Shaping a Minibinder Against a HicB-like Antitoxin

The target, a HicB-like antitoxin domain-containing protein from Lactobacillales: MLFYLAVFTQGERYITVTFPDIPSAITQGKTQEEALEMAQEVLGFALEDYEKYPKASDIVELQKQHPESTIAVIGIDMAAYNRRYHSKKAPNPFD

The starting binder, 79 residues long: SLIRRLGKIAFNVMRPFMEKKGVSEETIKAHEKEIDEAIAEGLPPMAQLMLLLRLSKEVGLGSEAHAVMKKYIDAAKQQ

Predicted structure:
């Protein structure tokens, strides 16, 4: 299990989720529950190309930097993710 | 550039899956509009793909969308 901090920021139409330690990992949801689910999904996509996973930031320091945002710990099992989504071929809707 | 509309490109690949599954034309158009609005608002390419994934899950096409996104995910990460 890997753990990374996610910053949840309420926008006009969406809750935006960013990962300070993983710049490419950005997603959103209309509700907190959706945003949390999508946070887990984007972690998998963002991390699958890493040979060495990024170092996770400290929650105390991150909260000081984002006093108006919610910060949550998001966990991912990359071995399980890779087993579920390890495919070299996109589906064809006409098959 | 094409990268700024990556979610629209991926949506067009997803459209036949929605049609085959019997998703109503009204729902498909609503999804397309939401993607178009996100692009107009300047959502990053990764966030556009994640929006498509979320919308596709609402209609039971999450696995198909995940596979489609893998075609474009490297572009979304690197710009």
């Amino acid at each position: 299990m890997l753990f990374y901090l996610a910053v949840f920021t309420q926008g006009e139409r969406y809750i935006t989720v960013t990962f300070p330690d993983i710049p490419s990992a950005i997603t959103q949801g209309k509700t907190q529950e959706e945003a949390l689910e999508m946070a887990q999904e984007v972690l998998g996509f963002a991390l699958e190309d890493y040979e060495k996973y990024p170092k996770a930031s400290d929650i105390v320091e991150l909260q000081k930097q984002h006093p108006e945002s919610t910060i949550a710990v998001i966990g991912i099992d990359m071995a399980a993710y890779n087993r579920r989504y390890h495919s070299k071929k996109a589906p064809n809707p006409f098959d | 550039s094409l990268i700024r509309r990556l979610g629209k490109i991926a949506f067009n690949v997803m459209r036949p899956f929605m049609e085959k599954k019997g998703v109503s034309e009204e729902t498909i158009k609503a999804h397309e509009k939401e993607i178009d609005e996100a692009i107009a608002e300047g959502l990053p390419p990764m966030a556009q793909l994640m929006l498509l994934l979320r919308l596709s899950k609402e209609v039971g096409l999450g696995s198909e969308a995940h596979a489609v996104m893998k075609k474009y995910i490297d572009a979304a990460k690197q710009q």

The site on the target includes a helical stretch bearing acidic Glu34, Glu37, Glu41, Glu48 and Asp49 alongside hydrophobic Met38, Val42 and Phe45. It also takes in a strand (Ile26 to Gln28), loop residues such as Arg13 and Lys30, a helix carrying Tyr81, Arg84 and Tyr85, and the tail from Ala90 to Phe94.

However plausible they look, all structures and binding effects here are computed, not measured. Each round makes one or two swaps in the template, the best binder so far.

Round 1. Is swapping methionine 50 to leucine, together with histidine 66 to valine, deleterious to binding? Prediction: yes, severely. In the template, Met50 of helix 3 nestles among the target's Thr27, Met38, Glu41, Val42 and Phe45. His66 of helix 4 rests on the target's Phe45 and Tyr85 and hydrogen-bonds to Tyr81. The variant cannot be placed reliably on the target. Shorter, branched side chains may fit poorly here, but either swap could be responsible.

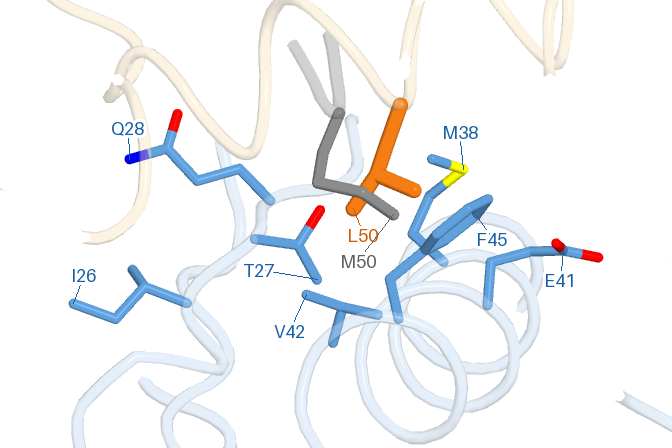
Methionine 50 to leucine, with the old side chain gray, the new one orange, and target residues including Met38, Val42 and Phe45 blue. Each close-up shows one of several predicted models, with close polar atoms joined by dashes; some don't hold up in repeat predictions, and the text doesn't count them.

Round 2. Is serine 63 to histidine likely to strengthen binding? Prediction: yes, likely. Ser63, in helix 4, has no lasting contact with the target. Histidine hydrogen-bonds to the backbone of the target's Arg84 and lies against Tyr85 and Ala90, so its ring seems to supply both a polar group and a packing surface. His63 joins the template.

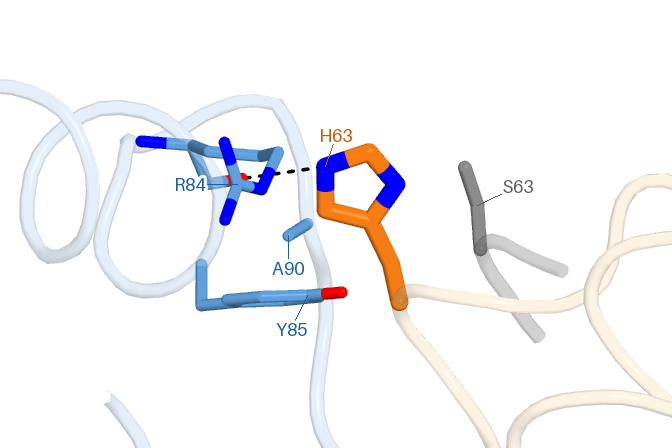
Serine 63 to histidine, with the target's Arg84, Tyr85 and Ala90.

Round 3. In what direction, if any, would alanine 67 to leucine move binding? Prediction: downward. Ala67, in helix 4, grazes the target's Asn92, whereas leucine finds no consistent partner. Some contacts form elsewhere, but the binder's Phe17 leaves the target's Pro93 and His63 leaves the target's Tyr85. The added bulk may unsettle the nearby tail.

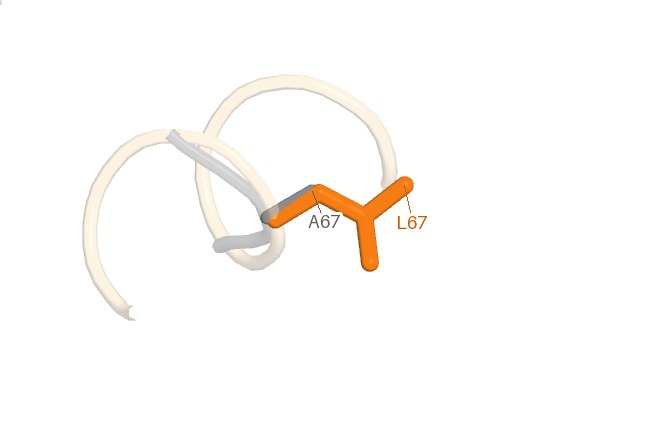
Alanine 67 to leucine, with the old binder overlaid on the new pose and no target residue near enough to draw.

Round 4. Relative to the template, is the arginine 54 to lysine variant a tighter or a looser binder? Prediction: tighter. Both side chains extend from helix 3 to pack against the target's Glu34 and Met38 and form a salt bridge with that glutamate. The binder's Glu58 no longer sits close to the like-charged target Glu34, which may help, but the contacts at position 54 do not explain the gain. Lys54 is carried forward.

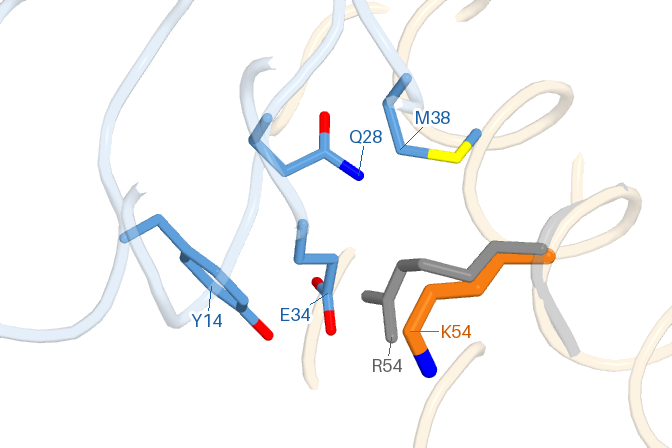
Arginine 54 to lysine, with the target's Tyr14, Gln28, Glu34 and Met38.

Round 5. Is glutamate 34 to methionine, combined with methionine 46 to alanine, deleterious to binding? Prediction: yes, strongly. The binder's Glu34, in helix 2, pairs with the target's Lys30, while Met46, in helix 3, covers the target's Ser24, Val42 and Phe45. Neither replacement holds a contact. A salt bridge and hydrophobic packing vanish together, so this round cannot divide the blame.

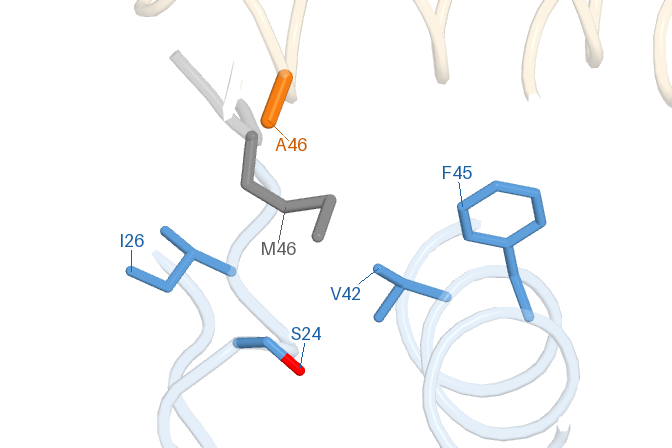
Methionine 46 to alanine, with the target's Ser24, Ile26, Val42 and Phe45.

Round 6. Is lysine 54 to asparagine likely to strengthen binding? Prediction: no, it is probably neutral. Asparagine still touches the target's Glu34 and Met38, with a hydrogen bond to that glutamate replacing the salt bridge. A positive charge therefore seems optional here. The template keeps Lys54.

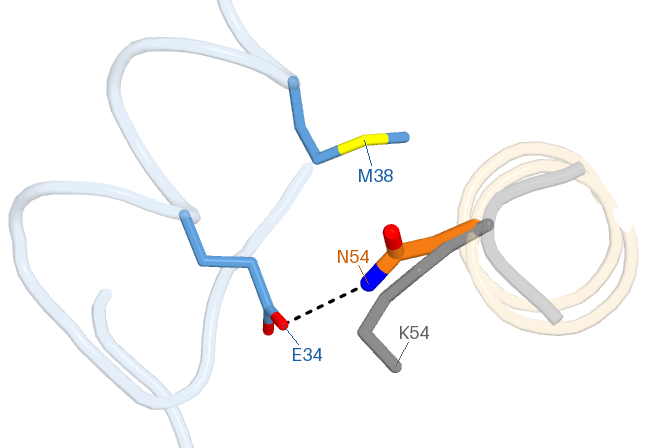
Lysine 54 to asparagine, with the target's Glu34 and Met38.

Round 7. Which way, if at all, would leucine 53 to glutamine move binding? Prediction: downward. Leu53, in helix 3, leans on the target's Glu41. Glutamine instead hydrogen-bonds to that residue and to the target's Tyr85, while the binder's Met46 loses touch with the target's Val42. The new bonds may not repay the cost of taking a polar group out of water and giving up nonpolar packing.

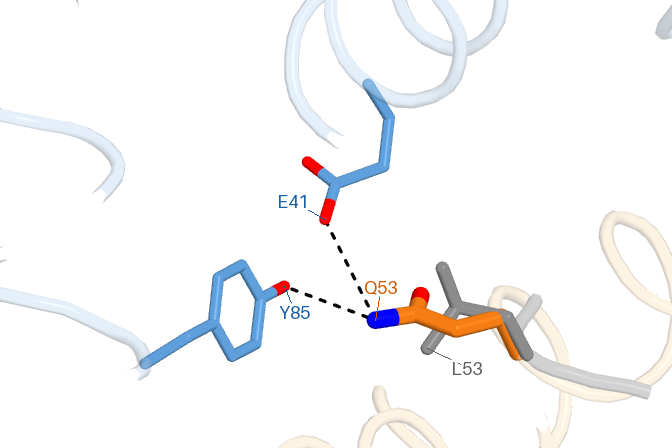
Leucine 53 to glutamine, with the target's Glu41 and Tyr85.

Round 8. Compared with the template, does the histidine 63 to glutamate variant bind more tightly or more loosely? Prediction: more loosely. Glutamate forms a salt bridge with the target's Arg84 but gives up histidine's backbone hydrogen bond and its packing on the target's Tyr85 and Ala90. The pose also shifts. The ring's fit appears to be worth more than a matching charge.

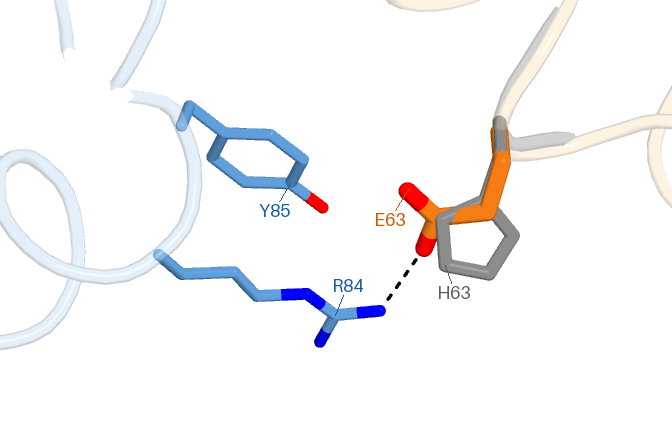
Histidine 63 to glutamate, with the old binder overlaid on the new pose, beside the target's Arg84 and Tyr85.

Round 9. Is phenylalanine 17 to tryptophan deleterious to binding? Prediction: no, it is neutral. From helix 1, Phe17 meets the target's Pro93 and Phe94. Tryptophan keeps only Pro93, so the larger ring finds nothing extra to hold. Phe17 stays.

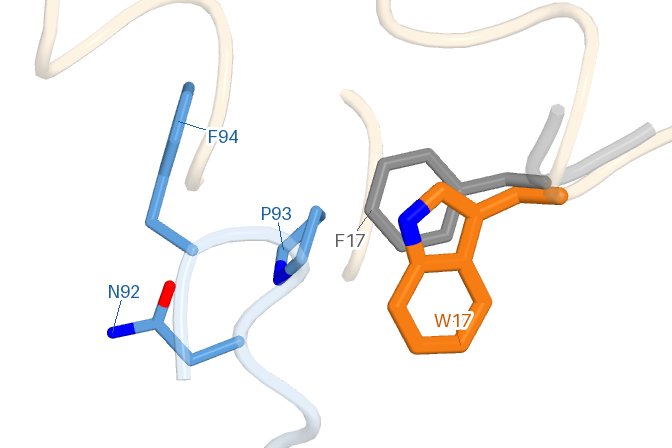
Phenylalanine 17 to tryptophan, with the target's Asn92, Pro93 and Phe94.

Round 10. Is glutamate 37 to glutamine likely to strengthen binding? Prediction: no, it probably changes little. The binder's Glu37, in helix 2, forms a salt bridge with the target's Arg13, which glutamine only brushes. The bridge may be dispensable because the binder's Glu41 pairs with the same arginine. The template is unchanged.

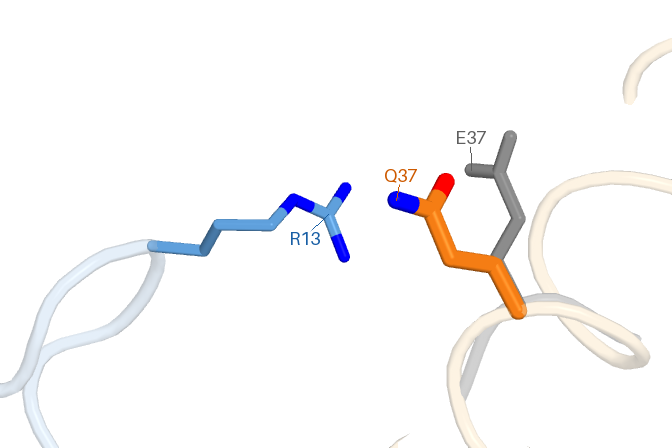
Glutamate 37 to glutamine, with the target's Arg13.

Round 11. In what direction, if any, would histidine 63 to glutamine plus lysine 70 to asparagine move binding? Prediction: sharply downward. Gln63 preserves the bond to the target's Arg84 backbone and the contact with Tyr85, but loses Ala90. Lys70, in helix 4, lies on the target's Phe45 and forms salt bridges with Glu48 and Asp49, whereas asparagine scarcely reaches the surface. Losing the ring, the charge or both could account for the drop.

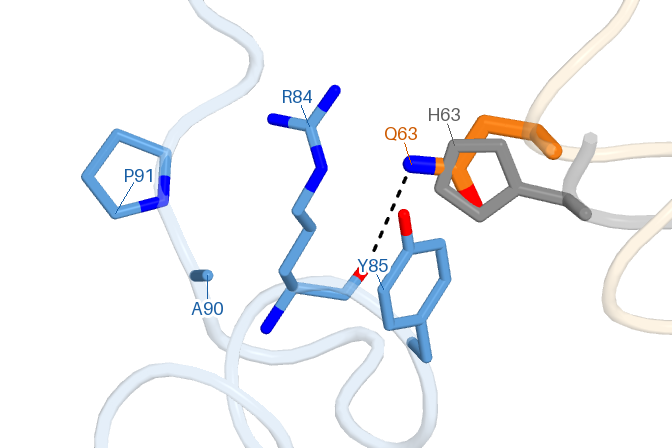
Histidine 63 to glutamine, with the target's Arg84, Tyr85, Ala90 and Pro91.

Round 12. Is the variant with lysine 54 to glutamine and histidine 66 to arginine tighter or looser than the template? Prediction: neither; affinity about matches. Gln54, like asparagine earlier, hydrogen-bonds to the target's Glu34 and keeps its packing. Arg66 retains histidine's contacts with the target's Phe45, Tyr81 and Tyr85, trading a hydrogen bond to Glu48 for a salt bridge with Glu41. The pose shifts, and the swaps could be offsetting each other. Neither is kept.

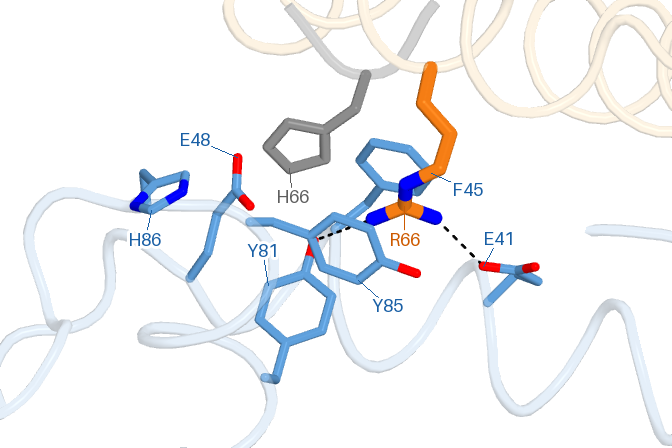
Histidine 66 to arginine, with target residues including Glu41, Phe45, Glu48, Tyr81 and Tyr85.

Round 13. Is proline 44 to arginine, together with lysine 77 to alanine, deleterious to binding? Prediction: yes, deleterious. At loop position 44, arginine touches the target's Ile26 as proline does. In helix 4, alanine loses Lys77's salt bridge with the target's Asp49 and most of its contact with Ser24. That loss is a plausible cause, although removing proline could also loosen the loop.

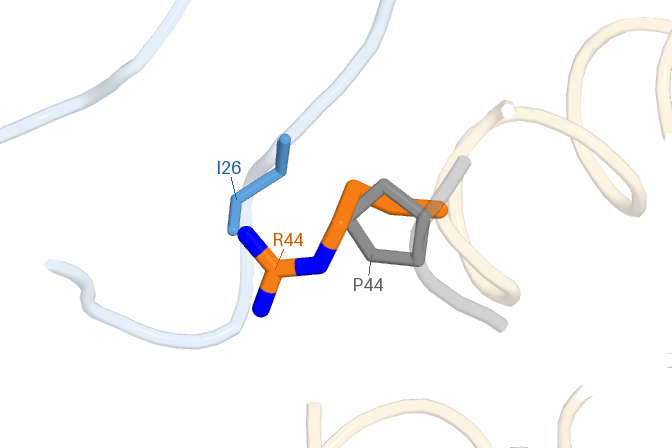
Proline 44 to arginine, with the target's Ile26.

Round 14. Is glutamate 41 to aspartate, paired with isoleucine 73 to lysine, likely to strengthen binding? Prediction: yes, likely. In helix 2, Asp41 keeps the salt bridge with the target's Arg13, and now packs against and hydrogen-bonds to Tyr14. In helix 4, Ile73 touches only the target's Phe45. Lysine keeps that contact, bonds to the Phe45 backbone and forms salt bridges with the target's Glu48 and Asp49. Its hydrocarbon stem and charged tip seem suited to an aromatic patch edged with acids, but neither swap is tested alone. Both enter the template.

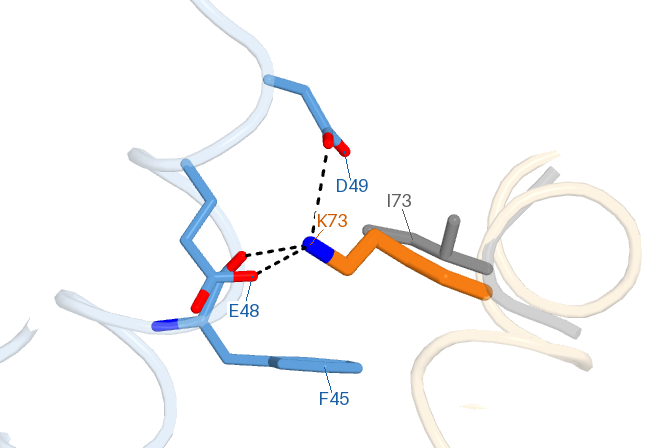
Isoleucine 73 to lysine, with the target's Phe45, Glu48 and Asp49.

Round 15. Which way, if at all, would glutamate 34 to tyrosine move binding? Prediction: neither way; it stays put. Tyrosine rests against the target's Lys30 in place of the salt bridge. That bridge thus looks replaceable, which casts suspicion on the loss of Met46 in round 5 without proving the case. The binder keeps Glu34.

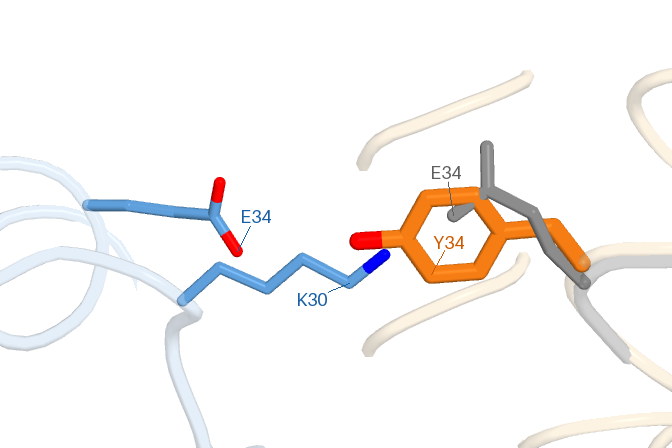
Glutamate 34 to tyrosine, with the target's Lys30 and Glu34.

Round 16. Relative to the template, is the lysine 70 to isoleucine variant tighter or looser? Prediction: neither. With Lys73 now engaging the acidic pair, Lys70 only skims the target's Phe45, Glu48 and His86, so it may have little left to lose. Isoleucine packs against Phe45 without a clear benefit and is not adopted.

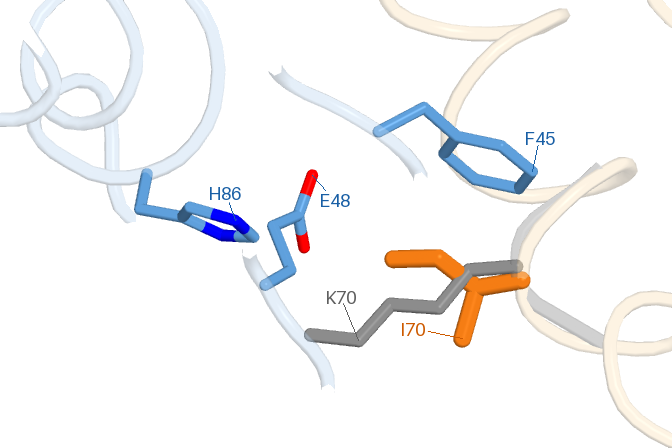
Lysine 70 to isoleucine, with the target's Phe45, Glu48 and His86.

Round 17. Is phenylalanine 17 to leucine deleterious to binding? Prediction: no, it is neutral. Both side chains touch the target's Pro93. Together with the tryptophan result, this suggests that hydrophobic side chains of several sizes serve here. Phe17 remains.

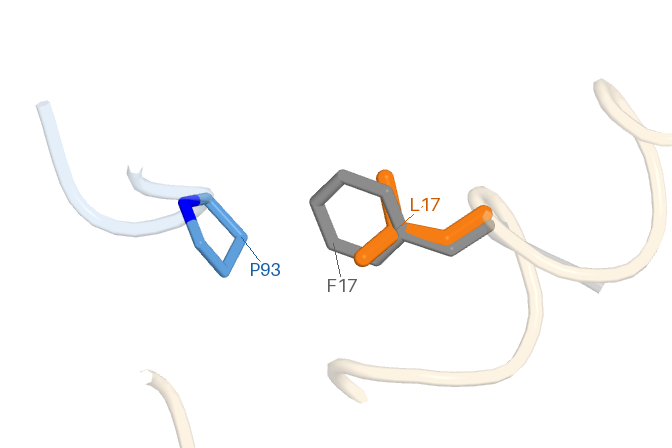
Phenylalanine 17 to leucine, with the target's Pro93.

Round 18. Is alanine 67 to proline likely to strengthen binding? Prediction: no, it is probably neutral. Ala67 now rests on the target's Pro93, and proline does the same. Although proline can strain a helix, its compact shape may fit where leucine fared poorly on an earlier template. Alanine is retained.

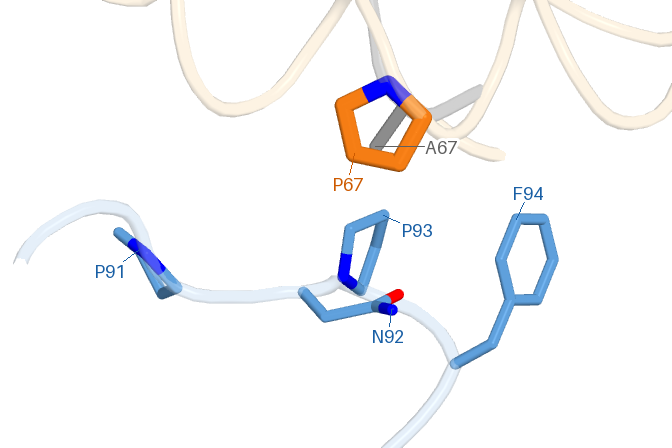
Alanine 67 to proline, with the target's Pro91, Asn92, Pro93 and Phe94.

Round 19. In what direction, if any, would glycine 62 to tryptophan move binding? Prediction: no direction; it holds level. Gly62, in helix 4, hardly meets the target's Tyr85, while tryptophan lies against both Arg84 and Tyr85. The contacts do not explain why this extra packing earns nothing. Gly62 stays.

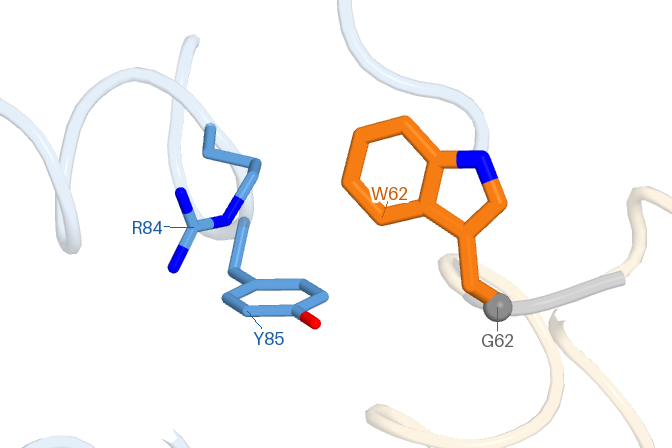
Glycine 62 to tryptophan, with the target's Arg84 and Tyr85.

The best design overall is the template from round 14: SLIRRLGKIAFNVMRPFMEKKGVSEETIKAHEKEIDEAIADGLPPMAQLMLLLKLSKEVGLGHEAHAVMKKYKDAAKQQ

It carries Asp41, Lys54, His63 and Lys73. Its interface is modelled with confidence, and it is predicted to bind far better than the starting design.

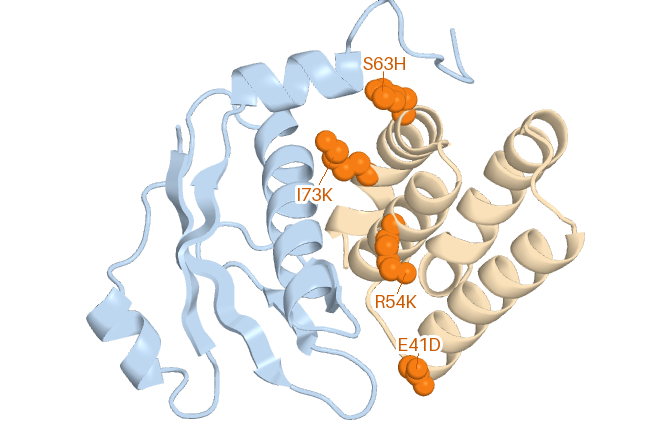
The final complex, with the target pale blue, the binder pale orange and the side chains that differ from the start as orange spheres.

What does this target want from a binder? The predictions favor a nonpolar center, with Met46, Met50, Leu53 and Met69 spread across the target's Met38, Glu41, Val42 and Phe45. Beside it, they favor a side chain at 66 that can both pack and hydrogen-bond to the target's Tyr81, and histidine at 63 against the target's Arg84 backbone, Tyr85 and Ala90.

Around that center, the favored design sets Lys57 against the target's Glu37 and Glu41, Lys73 against its Glu48 and Asp49, and Lys77 against its Asp49. The binder's Asp41, tested only alongside Lys73, meets the target's Arg13 and Tyr14. Position 54 appears to prefer a polar side chain smaller than arginine, charged or not, while 17, 34, 37, 62 and, once Lys73 is present, 70 tolerate the single swaps tried.

The predictions argue against glutamine at 53, glutamate at 63 and leucine at 67. Less certainly, since these swaps come in pairs, they discourage shortening Met46, Met50, His66 or Lys77. A new salt bridge or hydrogen bond is not expected to help here when it costs well-fitted packing.